A lone tyrosine stands out among the mostly small or aliphatic residues on a stretch of β-strands in the target, a YadA-like family protein from Serratia symbiotica. The binder is a 71-residue minibinder with three helices.

Target sequence: MARRDGDAATLKSANDYTNWRVDALNIDTADTLRQSQTYTDTRANEARYYTDSKFSQLNTRIERAEKRLHAGIAGVAAMASIPYVASNRFSYGVAVGNYQSANALAGGIQYKTSPNTTIRLNVSLDSSHNAALAVGVGGGW

Starting binder: DSSDEEIRLALIIIIILLRMAKAALEKEGASPETLKLFEDMADKLEDALKDESSIEDVIEAAIKIVKSVSQ

This is the structural model for those sequences.
């Protein structure tokens, strides 16, 4: 009788301790999961923001590069359009060019070093604030 | 963008060519309006060469001339 009462009290204390440890583990596990979910959500949002920022930056750079290319083409078109006077030993001219929304102004000189040989120097300024310089030589019979 | 030195060289060359073109057009009896366009552009380019106006102002003026002729 007294030994059974002692055994019953010991078993209750062991079960109470076990239950307490199980409850503490469940709380710690739930807190760990909550922290992991918060961390994952934060990292996912940061990754999304970073990706969107980089995409926007790339689009801006592509648009700027496209405008610069269009302006360069306009400059080349302007230089190609200079109406040099073929009969003169020295001639000069100015021209304008357009490509897409870009524009350019060009000018140049041409000089016959002989009846069969010509040199040419052209420059341009374009709507994207670039200057270009071109030199050519030609000859024939 | 091109360097300031490259832009200044291009400005000098184009200024010279514009003033030569104006003189030739004047001999051919071109309208005062046409002569003024060439004079105004050369003057704006020359101002930019002296750092009295921005290169953007010069290019903007040249673009206005191009657009007015193309219409």

All structures and outcomes here come from computed models of the interface, not from measurements. Each mutant is made from the best design so far, the incumbent, and compared with it.

## Mutant 1

Judged against the starting design, L17N with A21I confers improved predicted binding. The original binder has no reliable placement on the target. Now, from helix 1, N17 hydrogen-bonds to the backbone of target G93 and G108, while I21 rests on target Y92, G93 and V94. Glycines leave backbone accessible to an amide, which plausibly helps, though neither mutation is tested alone. Both are kept.

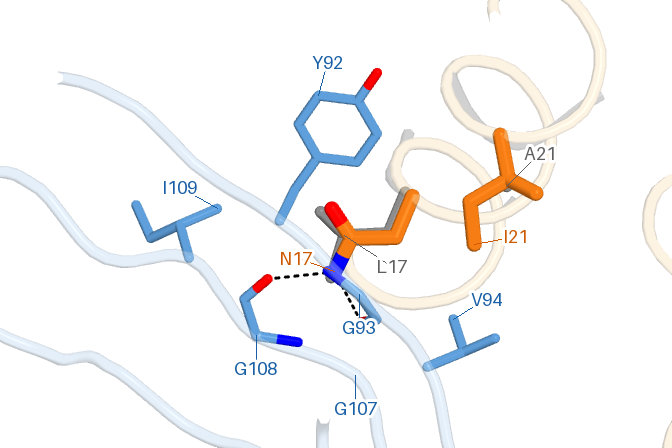
L17N and A21I near target Y92, G93, V94 and G108, with old side chains gray, new ones orange and target residues blue. These views use one predicted model apiece and draw its polar contacts as dashes; some don't hold up in repeat predictions, and the text doesn't count them.

## Mutant 2

With L18T, the binder is predicted to bind much more tightly. In helix 1, leucine lies against target V94, which threonine only grazes. Elsewhere, binder M41 gains contact with target L105, and binder I63 loses target N103. The smaller side chain may let the helices settle differently on the strands. T18 is carried forward.

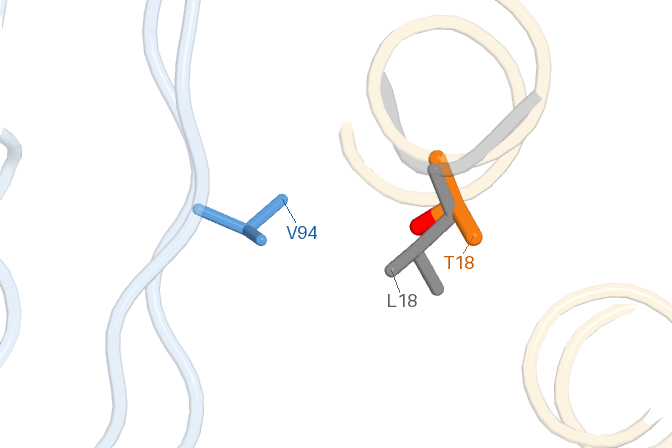
L18T beside target V94.

## Mutant 3

For the V66R mutant, the modelled interface binds worse. Arginine reaches from helix 3 to pack against target V96, which valine only brushes. Placing a charge beside a hydrophobic residue may cost more than the added contact returns. The incumbent stays.

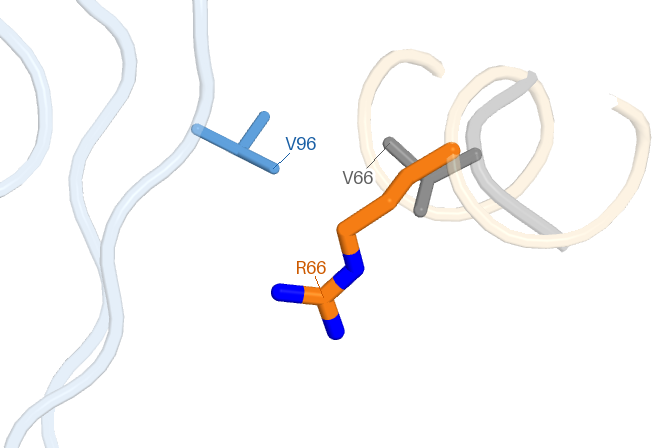
V66R beside target V96.

## Mutant 4

Together, E6L, A24E and E56N confer improved predicted binding. In helix 1, E6 scarcely reaches target A131, whereas L6 packs against both A131 and L133, a nonpolar patch that suits leucine. Binder positions 24 and 56 remain marginal contacts, while binder I55 gains target L125. L6 is a plausible contributor, but its effect is not isolated. All three mutations enter the incumbent.

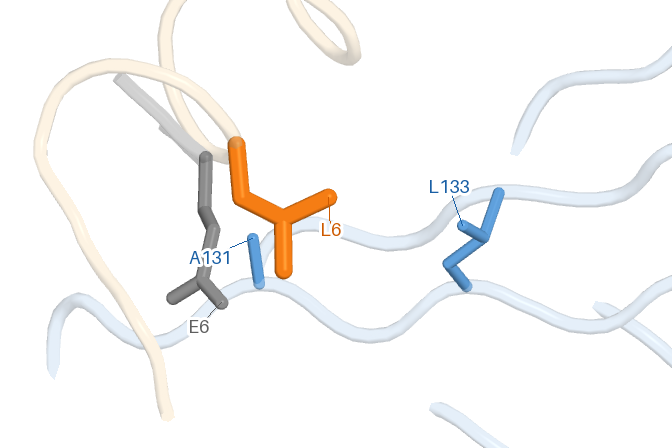
E6L beside target A131 and L133.

## Mutant 5

With L11P, I14L and I63M, the binder is expected to bind far less tightly. In helix 1, P11 nearly lets go of target L125, and L14 keeps target L105 and A106 but loses V123 and L125. In helix 3, M63 trades target N103 for a glancing contact with V96. Binder S2 also loses its hydrogen bonds. Proline may distort the helix, although the mutations cannot be separated. None is kept.

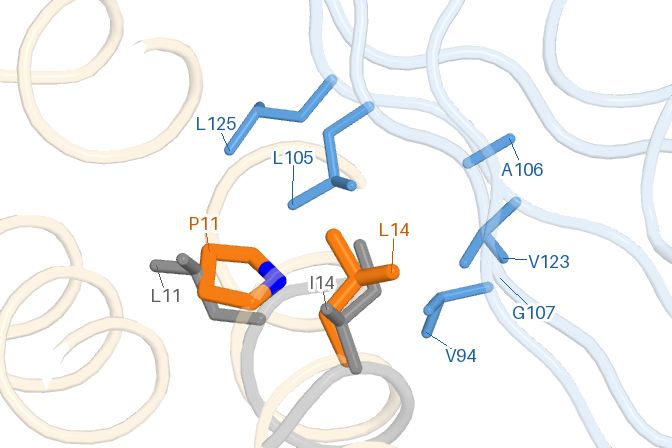
I14L and L11P near target L105, A106, V123 and L125.

## Mutant 6

For the mutant carrying M20N, I21R and V66W, the computed interface binds much worse. Binder M20 and I21 cover target Y92, with I21 also meeting V94; their polar replacements largely abandon both. W66 finds no stable partner. Lost hydrophobic cover probably outweighs a new hydrogen bond from binder E24 to the tyrosine. The incumbent stands.

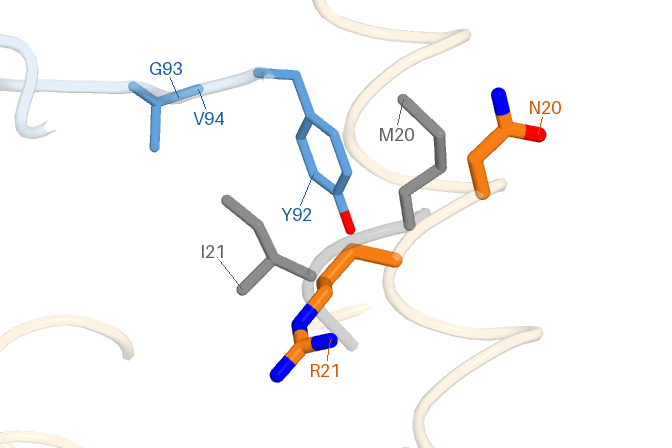
I21R and M20N near target Y92, G93 and V94.

## Mutant 7

Against the incumbent, S3N with E52P confers essentially no change in predicted binding. Neither loop position has a steady contact beforehand. N3 now hydrogen-bonds to the backbone of target A131, and P52 skims target H129, but binder S2 loses its bonds to target N130 and A131. The exchange seems even and is not adopted.

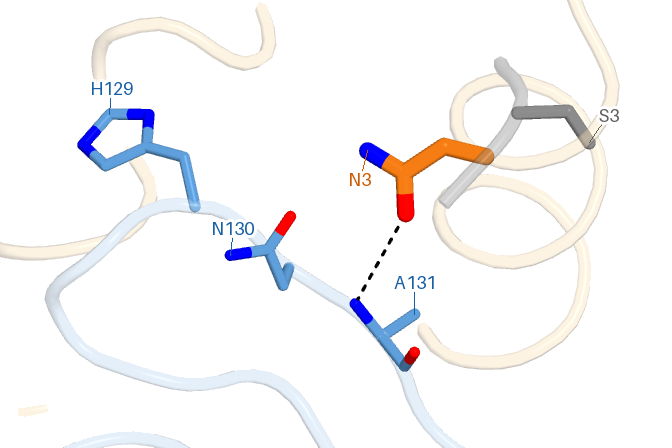
S3N near target H129, N130 and A131.

## Mutant 8

With S2M, I55T and V66K, the binder is predicted to bind much less tightly. M2 gives up the serine's hydrogen bonds. In helix 3, I55 packs against target L125 and H129, whereas the smaller, polar threonine only grazes H129. K66 brings a charge against target V96, as arginine did. Any of these could contribute, and all are discarded.

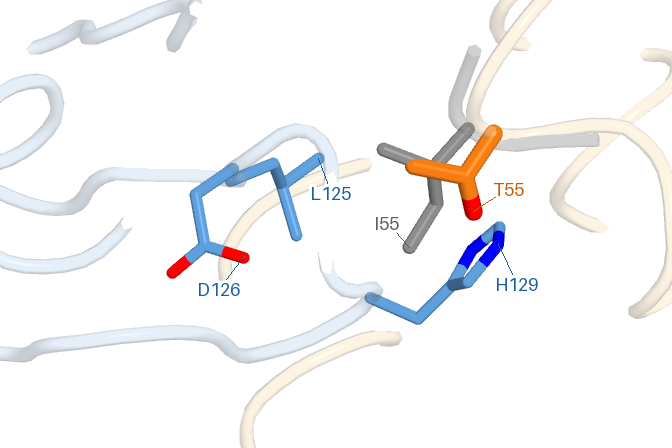
I55T near target L125, D126 and H129.

## Mutant 9

For M20I with I59R, predicted binding is far worse, and the binder no longer has a dependable placement. In the incumbent, M20 meets target Y92, and I59 in helix 3 sits against target N103, D126 and S127. Arginine may be too long for that space, but there are no reliable new contacts to confirm this. Neither mutation is kept.

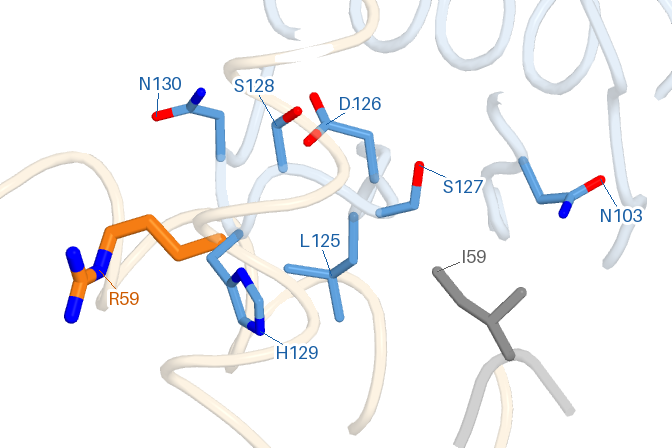
I59R laid onto the incumbent's pose, near target N103, D126 and S127.

## Mutant 10

The combination of M20I, I21E and V58F confers greatly diminished predicted binding, again without a trustworthy pose. Glutamate would put a charge where I21 covers target Y92 and V94, and phenylalanine adds bulk to helix 3 where V58 just reaches target L105. Either could hurt, as could β-branching at binder position 20. The incumbent remains.

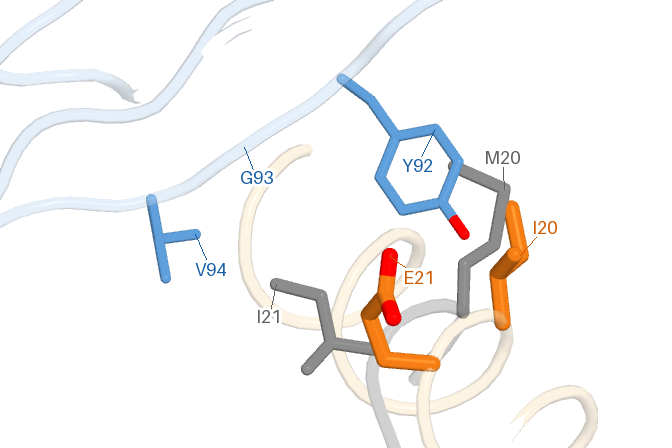
I21E and M20I laid onto the incumbent's pose, near target Y92, G93 and V94.

## Mutant 11

With S2Y and N56L, the binder is expected to bind about as tightly. Y2 loses the serine's bonds to target N130 and A131. Meanwhile, L56 firms up light contacts with target S127 and H129, and binder L6 gains target A132. These changes may cancel, or each may be minor. Neither mutation is retained.

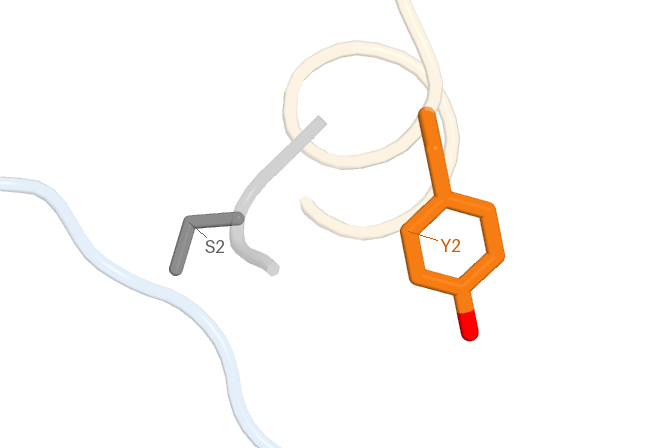
S2Y, with the old binder laid onto the new pose and no target residue close enough to draw.

## Mutant 12

For S2M alone, the modelled interface binds about the same, so the incumbent stays. The loop again loses its bonds to target N130 and A131 as binder L6 picks up target A132. Those bonds appear dispensable, which points to I55T, V66K or both as the likely trouble in mutant 8.

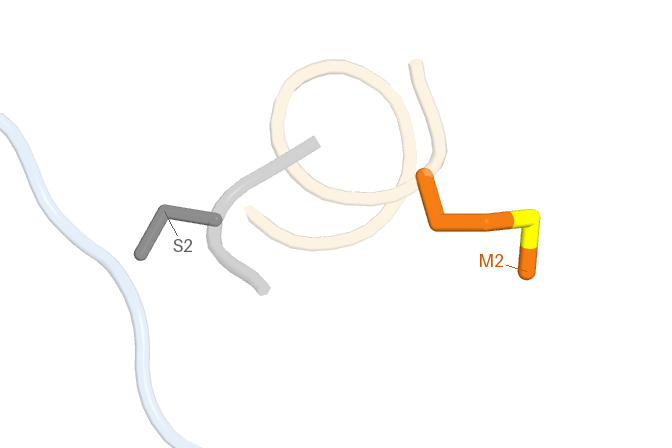
S2M, with the old binder laid onto the new pose and no target residue near enough to show.

## Mutant 13

Judged against the incumbent, I14F confers sharply diminished predicted binding. From the middle of helix 1, isoleucine contacts target L105, A106, V123 and L125. Phenylalanine keeps these and adds G107 and S124, while binder S2 detaches. The longer contact list does not explain the outcome; perhaps the ring props the helix out of position. I14 stays.

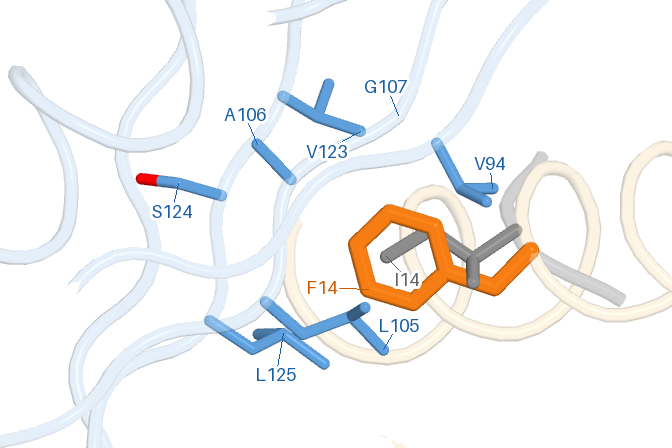
I14F among target L105, A106, G107, V123, S124 and L125.

## Mutant 14

With L11W, the binder is predicted to bind far less tightly. Both side chains pack from helix 1 against target L125. Binder I7 gains target A131 and binder S2 loses its bonds, a loss tolerated in mutant 12. The contacts give no clear cause, though tryptophan's bulk may disturb the fit. L11 stays.

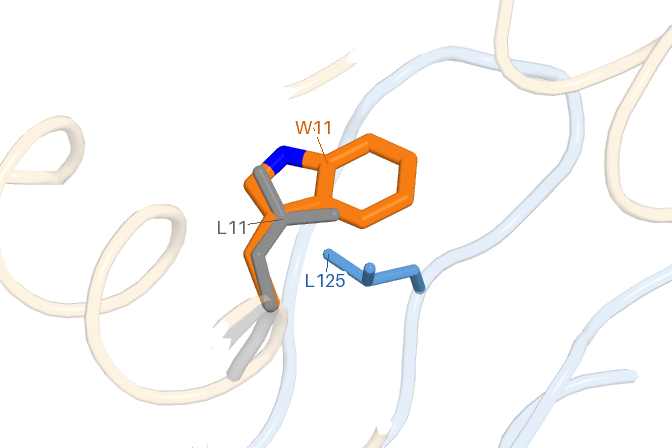
L11W beside target L125.

## Mutant 15

For the mutant carrying S3N, M20L and N56S, the computed interface binds much as before. N3 takes over from binder S2, hydrogen-bonding to target N130 and the backbone of H129 and A131. L20 preserves the hydrophobic contact with target Y92, and S56 is as peripheral as N56. The swaps appear roughly equivalent, and none is adopted.

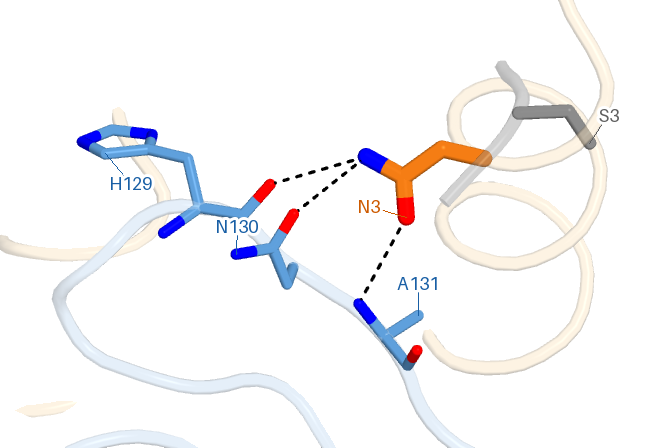
S3N beside target H129, N130 and A131.

## Mutant 16

I63L confers no appreciable change in predicted binding. In helix 3, the incumbent's I63 is back against target N103, whereas leucine only brushes N103 and V96. Binder S2 also loses its bond to target N130. Close packing at position 63 seems to matter little, and the incumbent is unchanged.

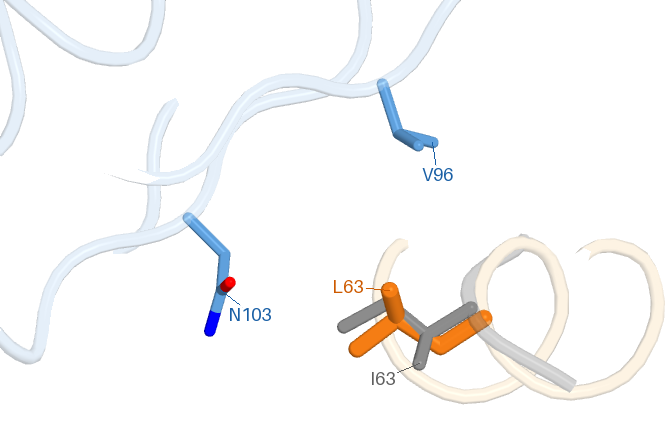
I63L near target V96 and N103.

## Mutant 17

With I14D and I59K, the binder is expected to bind much less tightly, and no credible pose emerges. Aspartate would bury a charge where I14 meets target L105, A106, V123 and L125. Lysine would add another where I59 meets target N103, D126 and S127. Either could be responsible, and neither is kept.

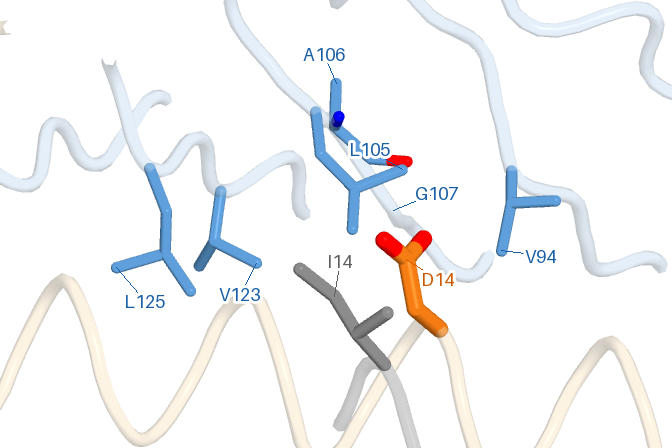
I14D laid onto the incumbent's pose, near target L105, A106, V123 and L125.

## The resulting design

The best design is mutant 4, which carries E6L, L17N, L18T, A21I, A24E and E56N. Its interface is confidently modelled, and its predicted binding is far better than the starting design's.

Final binder: DSSDELIRLALIIIIINTRMIKAELEKEGASPETLKLFEDMADKLEDALKDESSINDVIEAAIKIVKSVSQ

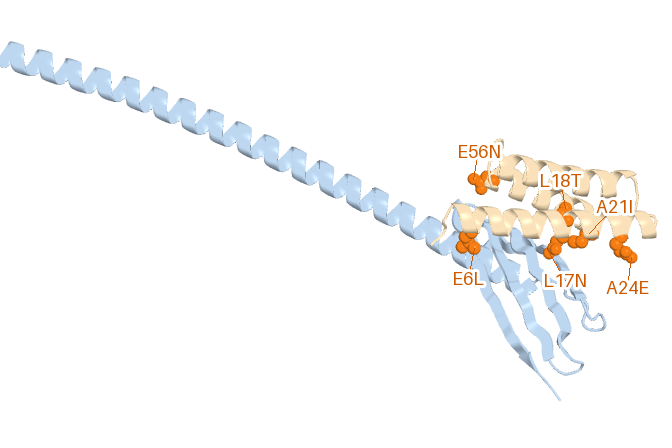
The final complex, with the target pale blue, the binder pale orange and side chains that differ from the start as orange spheres.

The predictions favor a binder that lays medium-sized hydrophobic side chains across the target's strands. Helix 1 carries most of the interface: L6 meets target A131 and L133; I7, A10, L11 and I13 cover the patch formed by target V123 and L125; and I14 links that patch to target L105 and A106. Target Y92 is covered by binder I21 and by methionine or leucine at position 20. Within this nonpolar face, binder N17 offers an amide to the target's glycine backbone, and at position 18 the smaller threonine is strongly preferred to leucine.

The other helices complete the surface, with M41 and A62 on target L105, I55 on target L125 and H129, and I59 on target N103, D126 and S127. Binder positions 2, 3 and 56 appear permissive, and position 63 accepts leucine.

The predictions disfavor large aromatic residues at binder positions 11 and 14, and arginine at 66. With less certainty, because the mutations come in groups, they also argue against proline in helix 1, charges at 14, 21 and 59, and small polar residues at 20 and 55. On this target, they reward a side chain of suitable size and polarity over one that simply touches more residues.